# Shaping a nanobody against a SpaA-like prealbumin fold

How does a binder grip a surface that mixes aromatic rings, acidic side chains and polar backbone? Nonpolar groups benefit from burial, while polar groups that lose their water need new partners. That is the problem posed by the SpaA-like prealbumin fold domain-containing protein from a Saprospiraceae bacterium, approached here with a nanobody. Every structure and outcome below is computed, and none has been confirmed by experiment.

Target sequence: MDKSSALIAVLLALLPSACQREELPSLPTEPPATYSTISVMVRLCDFSEDPFCEATTPIAGANVRIFASEKDLQFGEPVLFQKTTGGDGNARFDQLEGGRYYYLETQASQGIQASIESTPNNGIAYHEVLYFE

Starting nanobody: QVQLVESGGGLVQPRGSLRLSCAASGFTINFMNMSWYRQAPGKEREMVSTISSDGSKTNYSDSVKGRFTISRDNAKNTVYLHMNSLKPEDTAVYYCNAFGQPNLPWGQGTQVTVSS

Co-folded model of the target and the binder:
Amino acid sequence: MDKSSALIAVLLALLPSACQREELPSLPTEPPATYSTISVMVRLCDFSEDPFCEATTPIAGANVRIFASEKDLQFGEPVLFQKTTGGDGNARFDQLEGGRYYYLETQASQGIQASIESTPNNGIAYHEVLYFE
Amino acid sequence: QVQLVESGGGLVQPRGSLRLSCAASGFTINFMNMSWYRQAPGKEREMVSTISSDGSKTNYSDSVKGRFTISRDNAKNTVYLHMNSLKPEDTAVYYCNAFGQPNLPWGQGTQVTVSS
């Protein structure tokens, strides 16, 4: 059994090819996707006792809606994403487009708030929504 | 494109008054909690006053309580700080921003100088 053919094939793979297969440039119609997260924390602050909101408590069951634009938020549609906060007061939105603004509406028993957040190209934006009592 | 622009600062005598304005562009401040901050030379930026999104709740640092009044005009997309009974220790650059959220881009601020 002759193993010389396998060694020759490996050595030829190491030589620079006179006919390099230049990778045809993919048409640059779309940049690589960047994905980011907004981690929303909805909290209650006793504003009279804790004016700097250092010891807030979580608000569970708050409804968080995300829109692509302020106009969409004002119309209430289209909603890109929607979640309610868990017992820790958090709602996490993964796989958002990086490097842009998102518009948020939070609804809790204490009222409705709008906010704006920018996403990094890849990573997590931490977003706090404070209700005052 | 998102901007906050502070104005209305200036040189004023002790016990004088000023009205600061914070105009927002590229977004609407309705339903956002908004704050005024100040930074004196060699000091950290400190919160001065906060107004809740619906305008129903306000808070002030102890150093300005009773002398400053925060307000908002959502139709003009603007937050105000009415400053009365000014003291030399109020001398600082004043900034606005959203309270409790990741920082929006800071404006250049507006200088308030109280001389004796």

Residues are numbered sequentially along each chain, without an antibody numbering scheme. Each mutant is made from the best nanobody so far, the incumbent, and compared with it.

## 1. S52W

The binder's Ser52, in CDR2, rests against target Phe132. What happens when tryptophan takes its place?

The calculation strongly disfavors the swap, and the starting design stays. The mutant cannot be placed reliably on the target, so its contacts are unknown. The indole may be too large for the space beside Phe132.

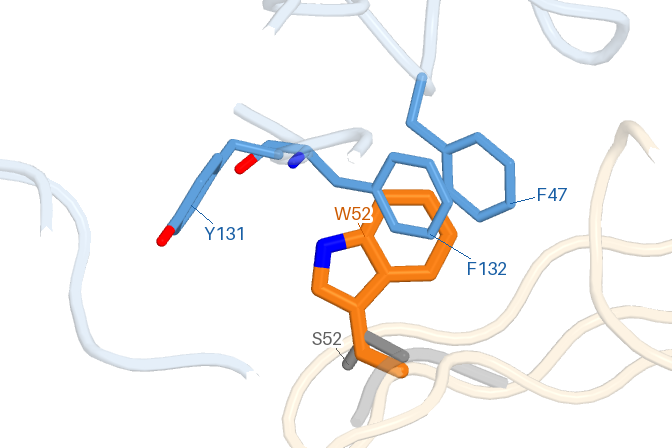
S52W is laid onto the earlier design's pose, with the old side chain gray, the new one orange, and target Phe47, Tyr131 and Phe132 blue. Here and below, any dashes link polar atoms that lie close in one sampled model; the description keeps to bonds found in a majority of the models.

## 2. S53F and P102R

Ser53 in CDR2 only grazes target Gln113, and Pro102 in CDR3 has no steady partner. How do phenylalanine and arginine fare in their places?

Predicted binding is stronger, and both swaps carry forward. The pose shifts: binder Phe53 lies against target Ile112, Gln113 and Tyr131, binder Arg102 brushes target Glu128, and binder Gln101 meets target Ser115. Burying the ring plausibly helps, but neither swap is tested alone.

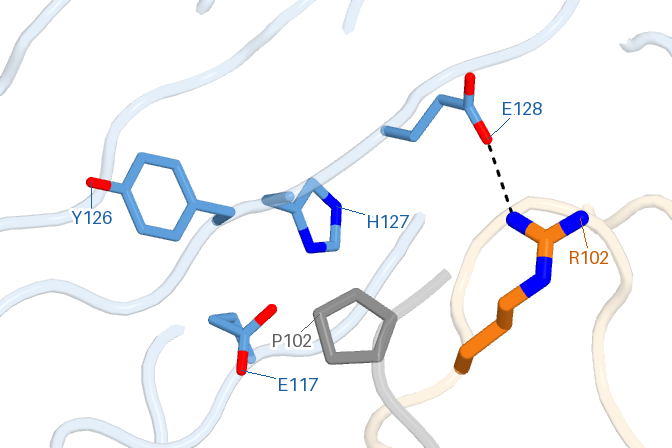
P102R is shown with target Glu117, Tyr126, His127 and Glu128.

## 3. G100K

Gly100 in CDR3 makes only glancing contact with target Glu128, Val129 and Leu130. What does a lysine do here?

It is predicted to stabilize the complex greatly, and this mutant becomes the incumbent. Lys100 lies along target Leu130 and hydrogen-bonds to the backbone of target Phe52 and Cys53. As the pose shifts, binder Gln101 and Asn103 bond to the backbone of target Glu128 and Ile116, respectively, though some packing elsewhere is lost. Lysine probably fits because its hydrocarbon stem covers the leucine while its amine reaches backbone carbonyls.

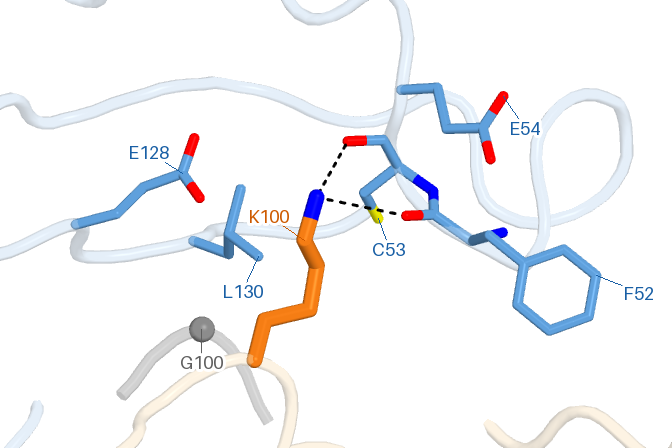
G100K is shown with target Phe52, Cys53, Glu128 and Leu130.

## 4. F53K

The binder's Phe53 now covers target Gly111, Ile112, Gln113 and Tyr131. How does lysine compare?

Predicted binding is weaker, so phenylalanine stays. Lys53 hydrogen-bonds to target Gln113 and the Ala114 backbone but gives up the ring's other partners. The pose moves, and binder Thr28 loses its bonds to target Glu70. The new polar contacts apparently do not repay these losses.

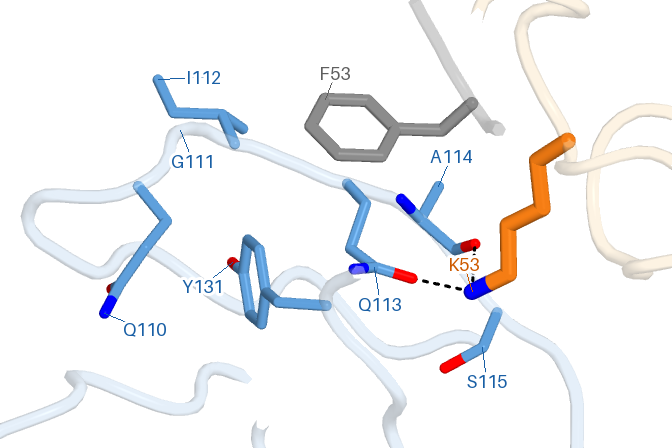
F53K appears with target Ile112, Gln113, Ala114 and Tyr131.

## 5. K57A

Lys57 in CDR2 leans on target Phe47 and Phe132. What follows from shortening it to alanine?

The swap is predicted to impair binding and is dropped. Ala57 scarcely reaches either ring, and binder Thr50 also loses contact with target Phe132. Lysine's methylene groups probably serve as a nonpolar surface for these aromatics.

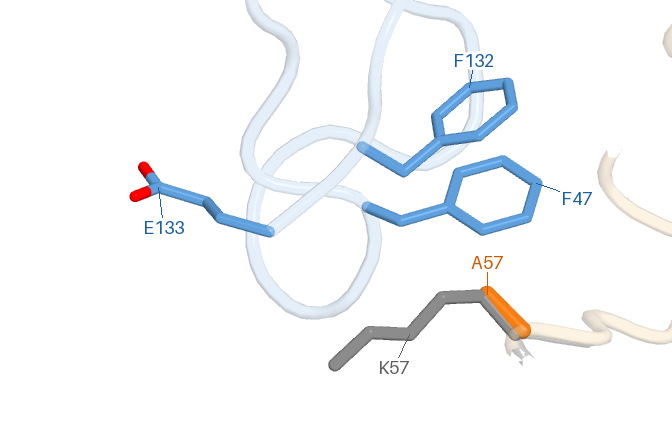
K57A is shown with target Phe47, Phe132 and Glu133.

## 6. F99M

Phe99 in CDR3 sits among target Phe52, Cys53, Leu130 and Phe132. What changes with methionine, another nonpolar residue?

The calculation disfavors it, and Phe99 remains. Met99 keeps the other partners but loses target Leu130, while binder Asn103 loses a hydrogen bond to target Glu117. A broad, rigid ring may fill this space better than a flexible chain.

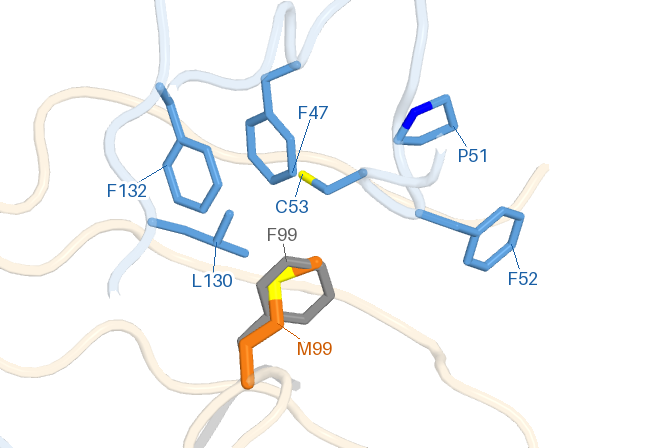
F99M appears with target Phe52, Cys53, Leu130 and Phe132.

## 7. N59H

Asn59 in CDR2 touches target Phe47 and Pro51 and hydrogen-bonds to the Phe47 backbone. How does histidine fare?

This swap is predicted to improve binding and joins the incumbent. His59 keeps both packing partners without the hydrogen bond. Elsewhere, binder Phe27 meets target Ile116, and binder Lys57 meets target Glu133. The flat imidazole may match the phenylalanine and proline rings better than an amide does.

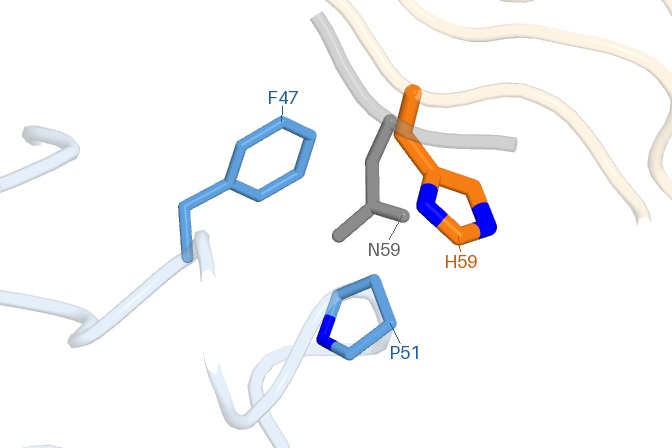
N59H is shown with target Phe47 and Pro51.

## 8. F27S and F53W

Phe27 in CDR1 contacts target Ile116, while binder Phe53 spans target Gly111, Ile112, Gln113 and Tyr131. What if the first becomes serine and the second tryptophan?

Predicted binding is much weaker, and neither swap is kept. Ser27 makes only faint contacts, Trp53 retains just target Gln113 and Tyr131, and binder Val2 parts from target Tyr101 and Ile116. Lost nonpolar packing is a likely cause, but the blame cannot be divided between the swaps.

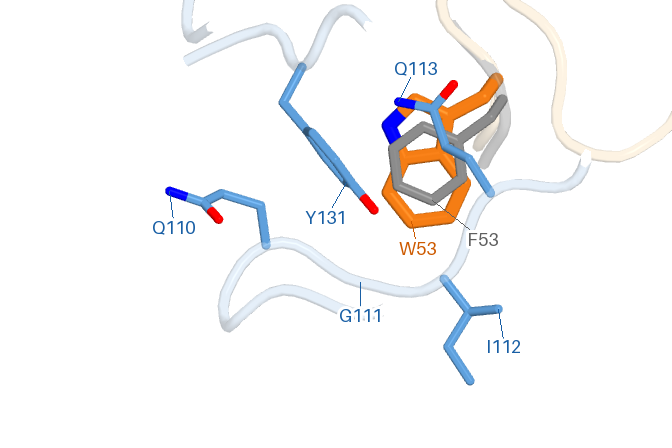
F53W appears with target Gly111, Ile112, Gln113 and Tyr131.

## 9. T58I

Thr58 in CDR2 lightly brushes target Phe47. What is the effect of isoleucine?

Predicted binding is essentially unchanged, and the incumbent stands. Ile58 likewise only skims the ring, so its extra nonpolar surface probably goes unused.

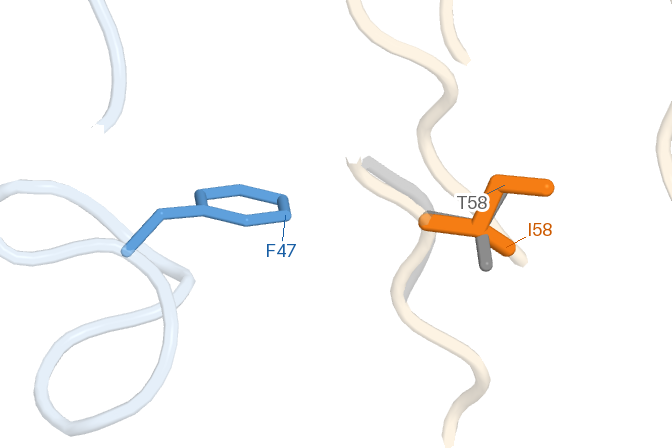
T58I is shown with target Phe47.

## 10. K100I

The binder's Lys100 lies along target Leu130 and bonds to the backbone of target Phe52 and Cys53. How does isoleucine compare?

It is predicted to destabilize the complex severely, so lysine stays. Ile100 makes only marginal contact with target Phe52, Glu128 and Leu130, and contacts in CDR1 rearrange. The likely trouble is that this short, branched side chain lacks both lysine's reach and its hydrogen-bond donor.

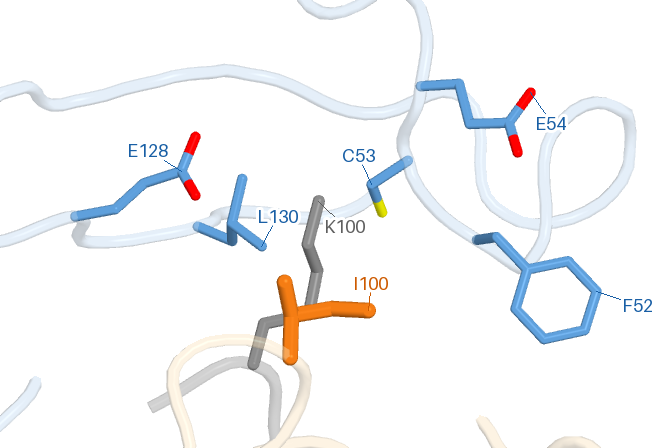
K100I appears with target Phe52, Cys53, Glu128 and Leu130.

## 11. H59G

The binder's His59 rests on target Phe47 and Pro51. What happens with glycine, which has no side chain?

The mutant is disfavored by the calculation, and histidine is retained. Gly59 hardly reaches target Phe47 and leaves Pro51. Binder Val2 also loses its packing, although other contacts appear. Together with N59H, this suggests that covering the two target rings matters.

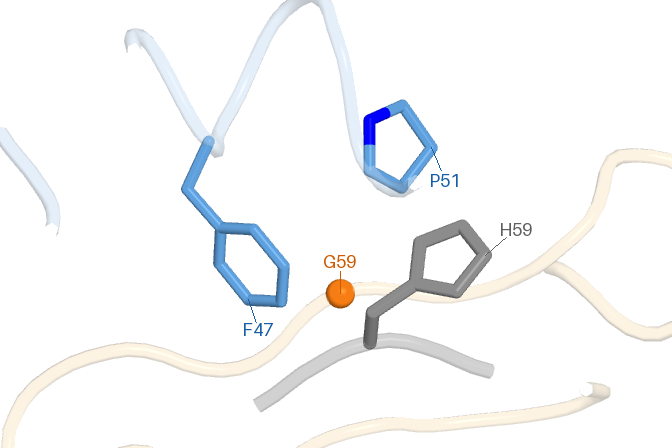
H59G is shown with target Phe47 and Pro51.

## 12. T58E

The binder's Thr58 still sits at the fringe of target Phe47. What does a negative charge do there?

The calculation shows no clear preference, and threonine stays. Glu58 has the same slight contact. With nonpolar and charged replacements both tolerated, this position probably contributes little to the interface.

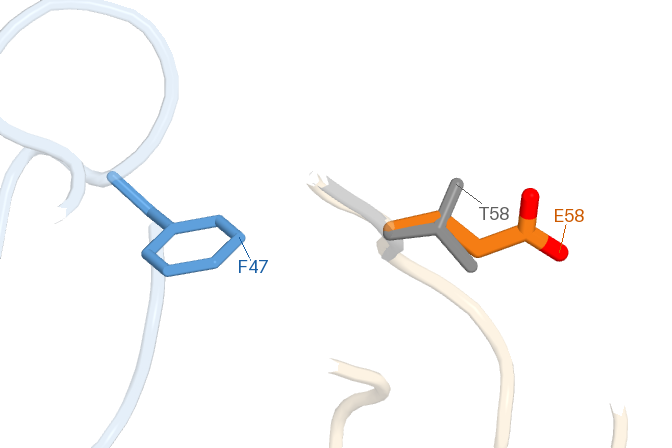
T58E appears with target Phe47.

## 13. T28A and F31Y

In CDR1, Thr28 touches target Glu70 and hydrogen-bonds to it through both side chain and backbone. Binder Phe31 contacts target Gln113 and pairs backbone to backbone with target Ala114. How do alanine and tyrosine fare together?

Predicted binding holds about level, and neither swap is adopted. The side-chain contacts fade, but the backbone bonds survive, and binder Met32 gains target Ile116. The backbone may do most of the work here, though the swaps could also offset each other.

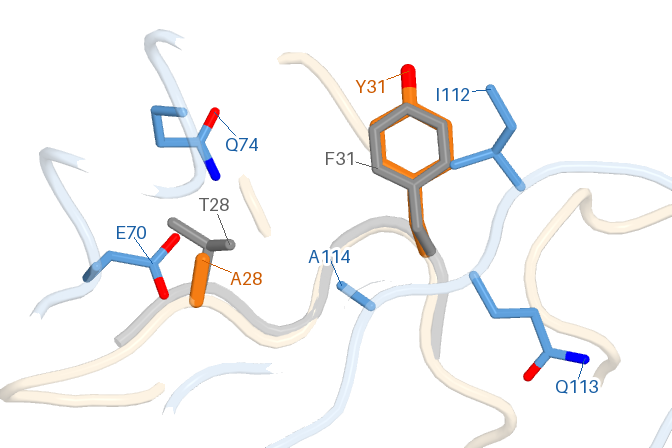
T28A and F31Y are shown with target Glu70, Gln74, Gln113 and Ala114.

## 14. F31M

The binder's Phe31 lies against target Gln113, with its backbone bonded to target Ala114. What does methionine change?

It makes little difference to predicted binding, so the incumbent remains. Met31 keeps the backbone bond and touches target Ile112, Gln113 and Ala114, while binder Asn33 gains a hydrogen bond to target Gln113. The added contacts bring no evident benefit, consistent with a role mainly for the backbone.

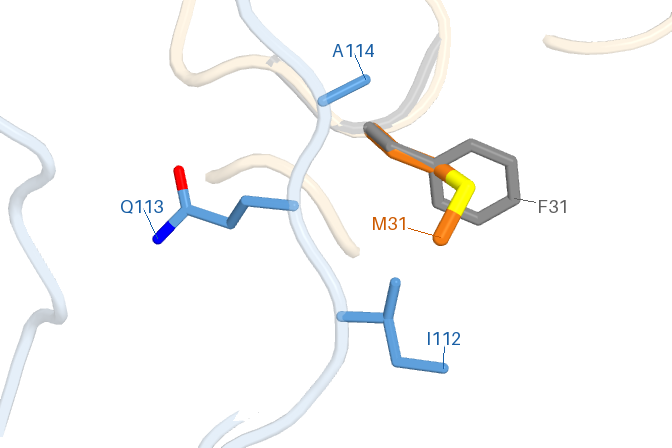
F31M appears with target Ile112, Gln113 and Ala114.

## 15. K100P

The binder's Lys100 reaches across target Leu130 to the backbone of target Phe52 and Cys53. What if proline replaces it?

The swap is predicted to impair binding sharply and is discarded. Pro100 contacts target Glu128 and Leu130 but cannot donate hydrogen bonds, and neighboring binder Phe99 loses target Phe52 and Cys53. As with isoleucine, the missing amine is a likely cause, and proline may also distort the loop.

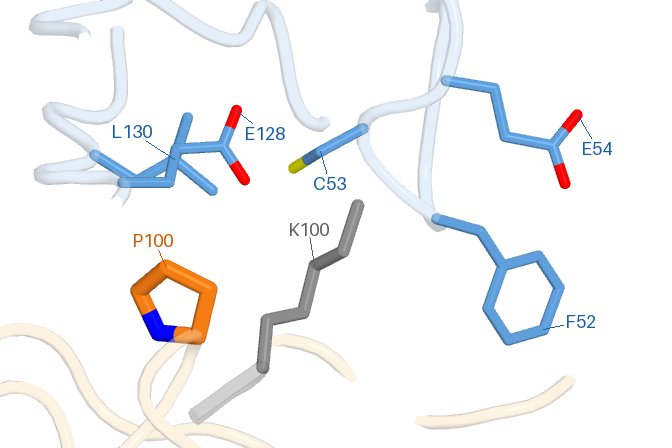
K100P is shown with target Phe52, Cys53, Glu128 and Leu130.

## What this target wants

The best design overall is mutant 7, carrying S53F, N59H, G100K and P102R. Its predicted binding is far stronger than the starting design's, and its interface is modelled with confidence.

Final nanobody: QVQLVESGGGLVQPRGSLRLSCAASGFTINFMNMSWYRQAPGKEREMVSTISFDGSKTHYSDSVKGRFTISRDNAKNTVYLHMNSLKPEDTAVYYCNAFKQRNLPWGQGTQVTVSS

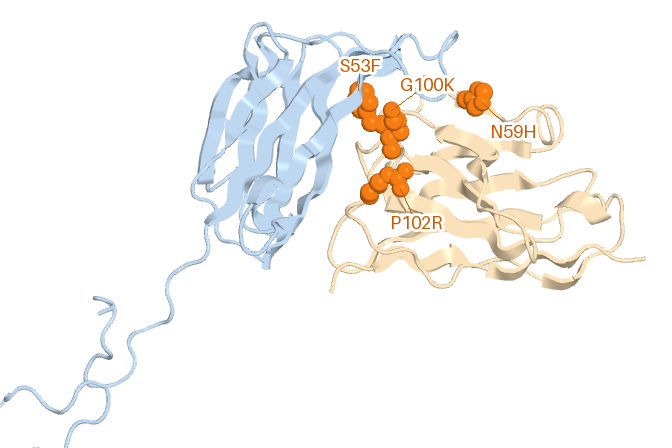
The final complex shows the target in pale blue and the binder in pale orange, with side chains that differ from the start as orange spheres.

The predictions favor a binder that covers nonpolar patches and hydrogen-bonds to the target's backbone. The clearest preference is for lysine at binder position 100, long enough to reach the backbone of target Phe52 and Cys53. Around the target's aromatic residues, they favor phenylalanine at binder position 99, histidine at 59 and a long side chain such as lysine at 57. Phenylalanine is also preferred to lysine at binder position 53, facing target Ile112 and Tyr131.

Binder positions 28, 31 and 58 tolerate the swaps tried, with the CDR1 backbone bonds preserved, and the separate value of binder Arg102 is unknown. The predictions argue against tryptophan's bulk at binder position 52, trimming 57 or 59, methionine at 99, isoleucine or proline at 100, and combining F27S with F53W.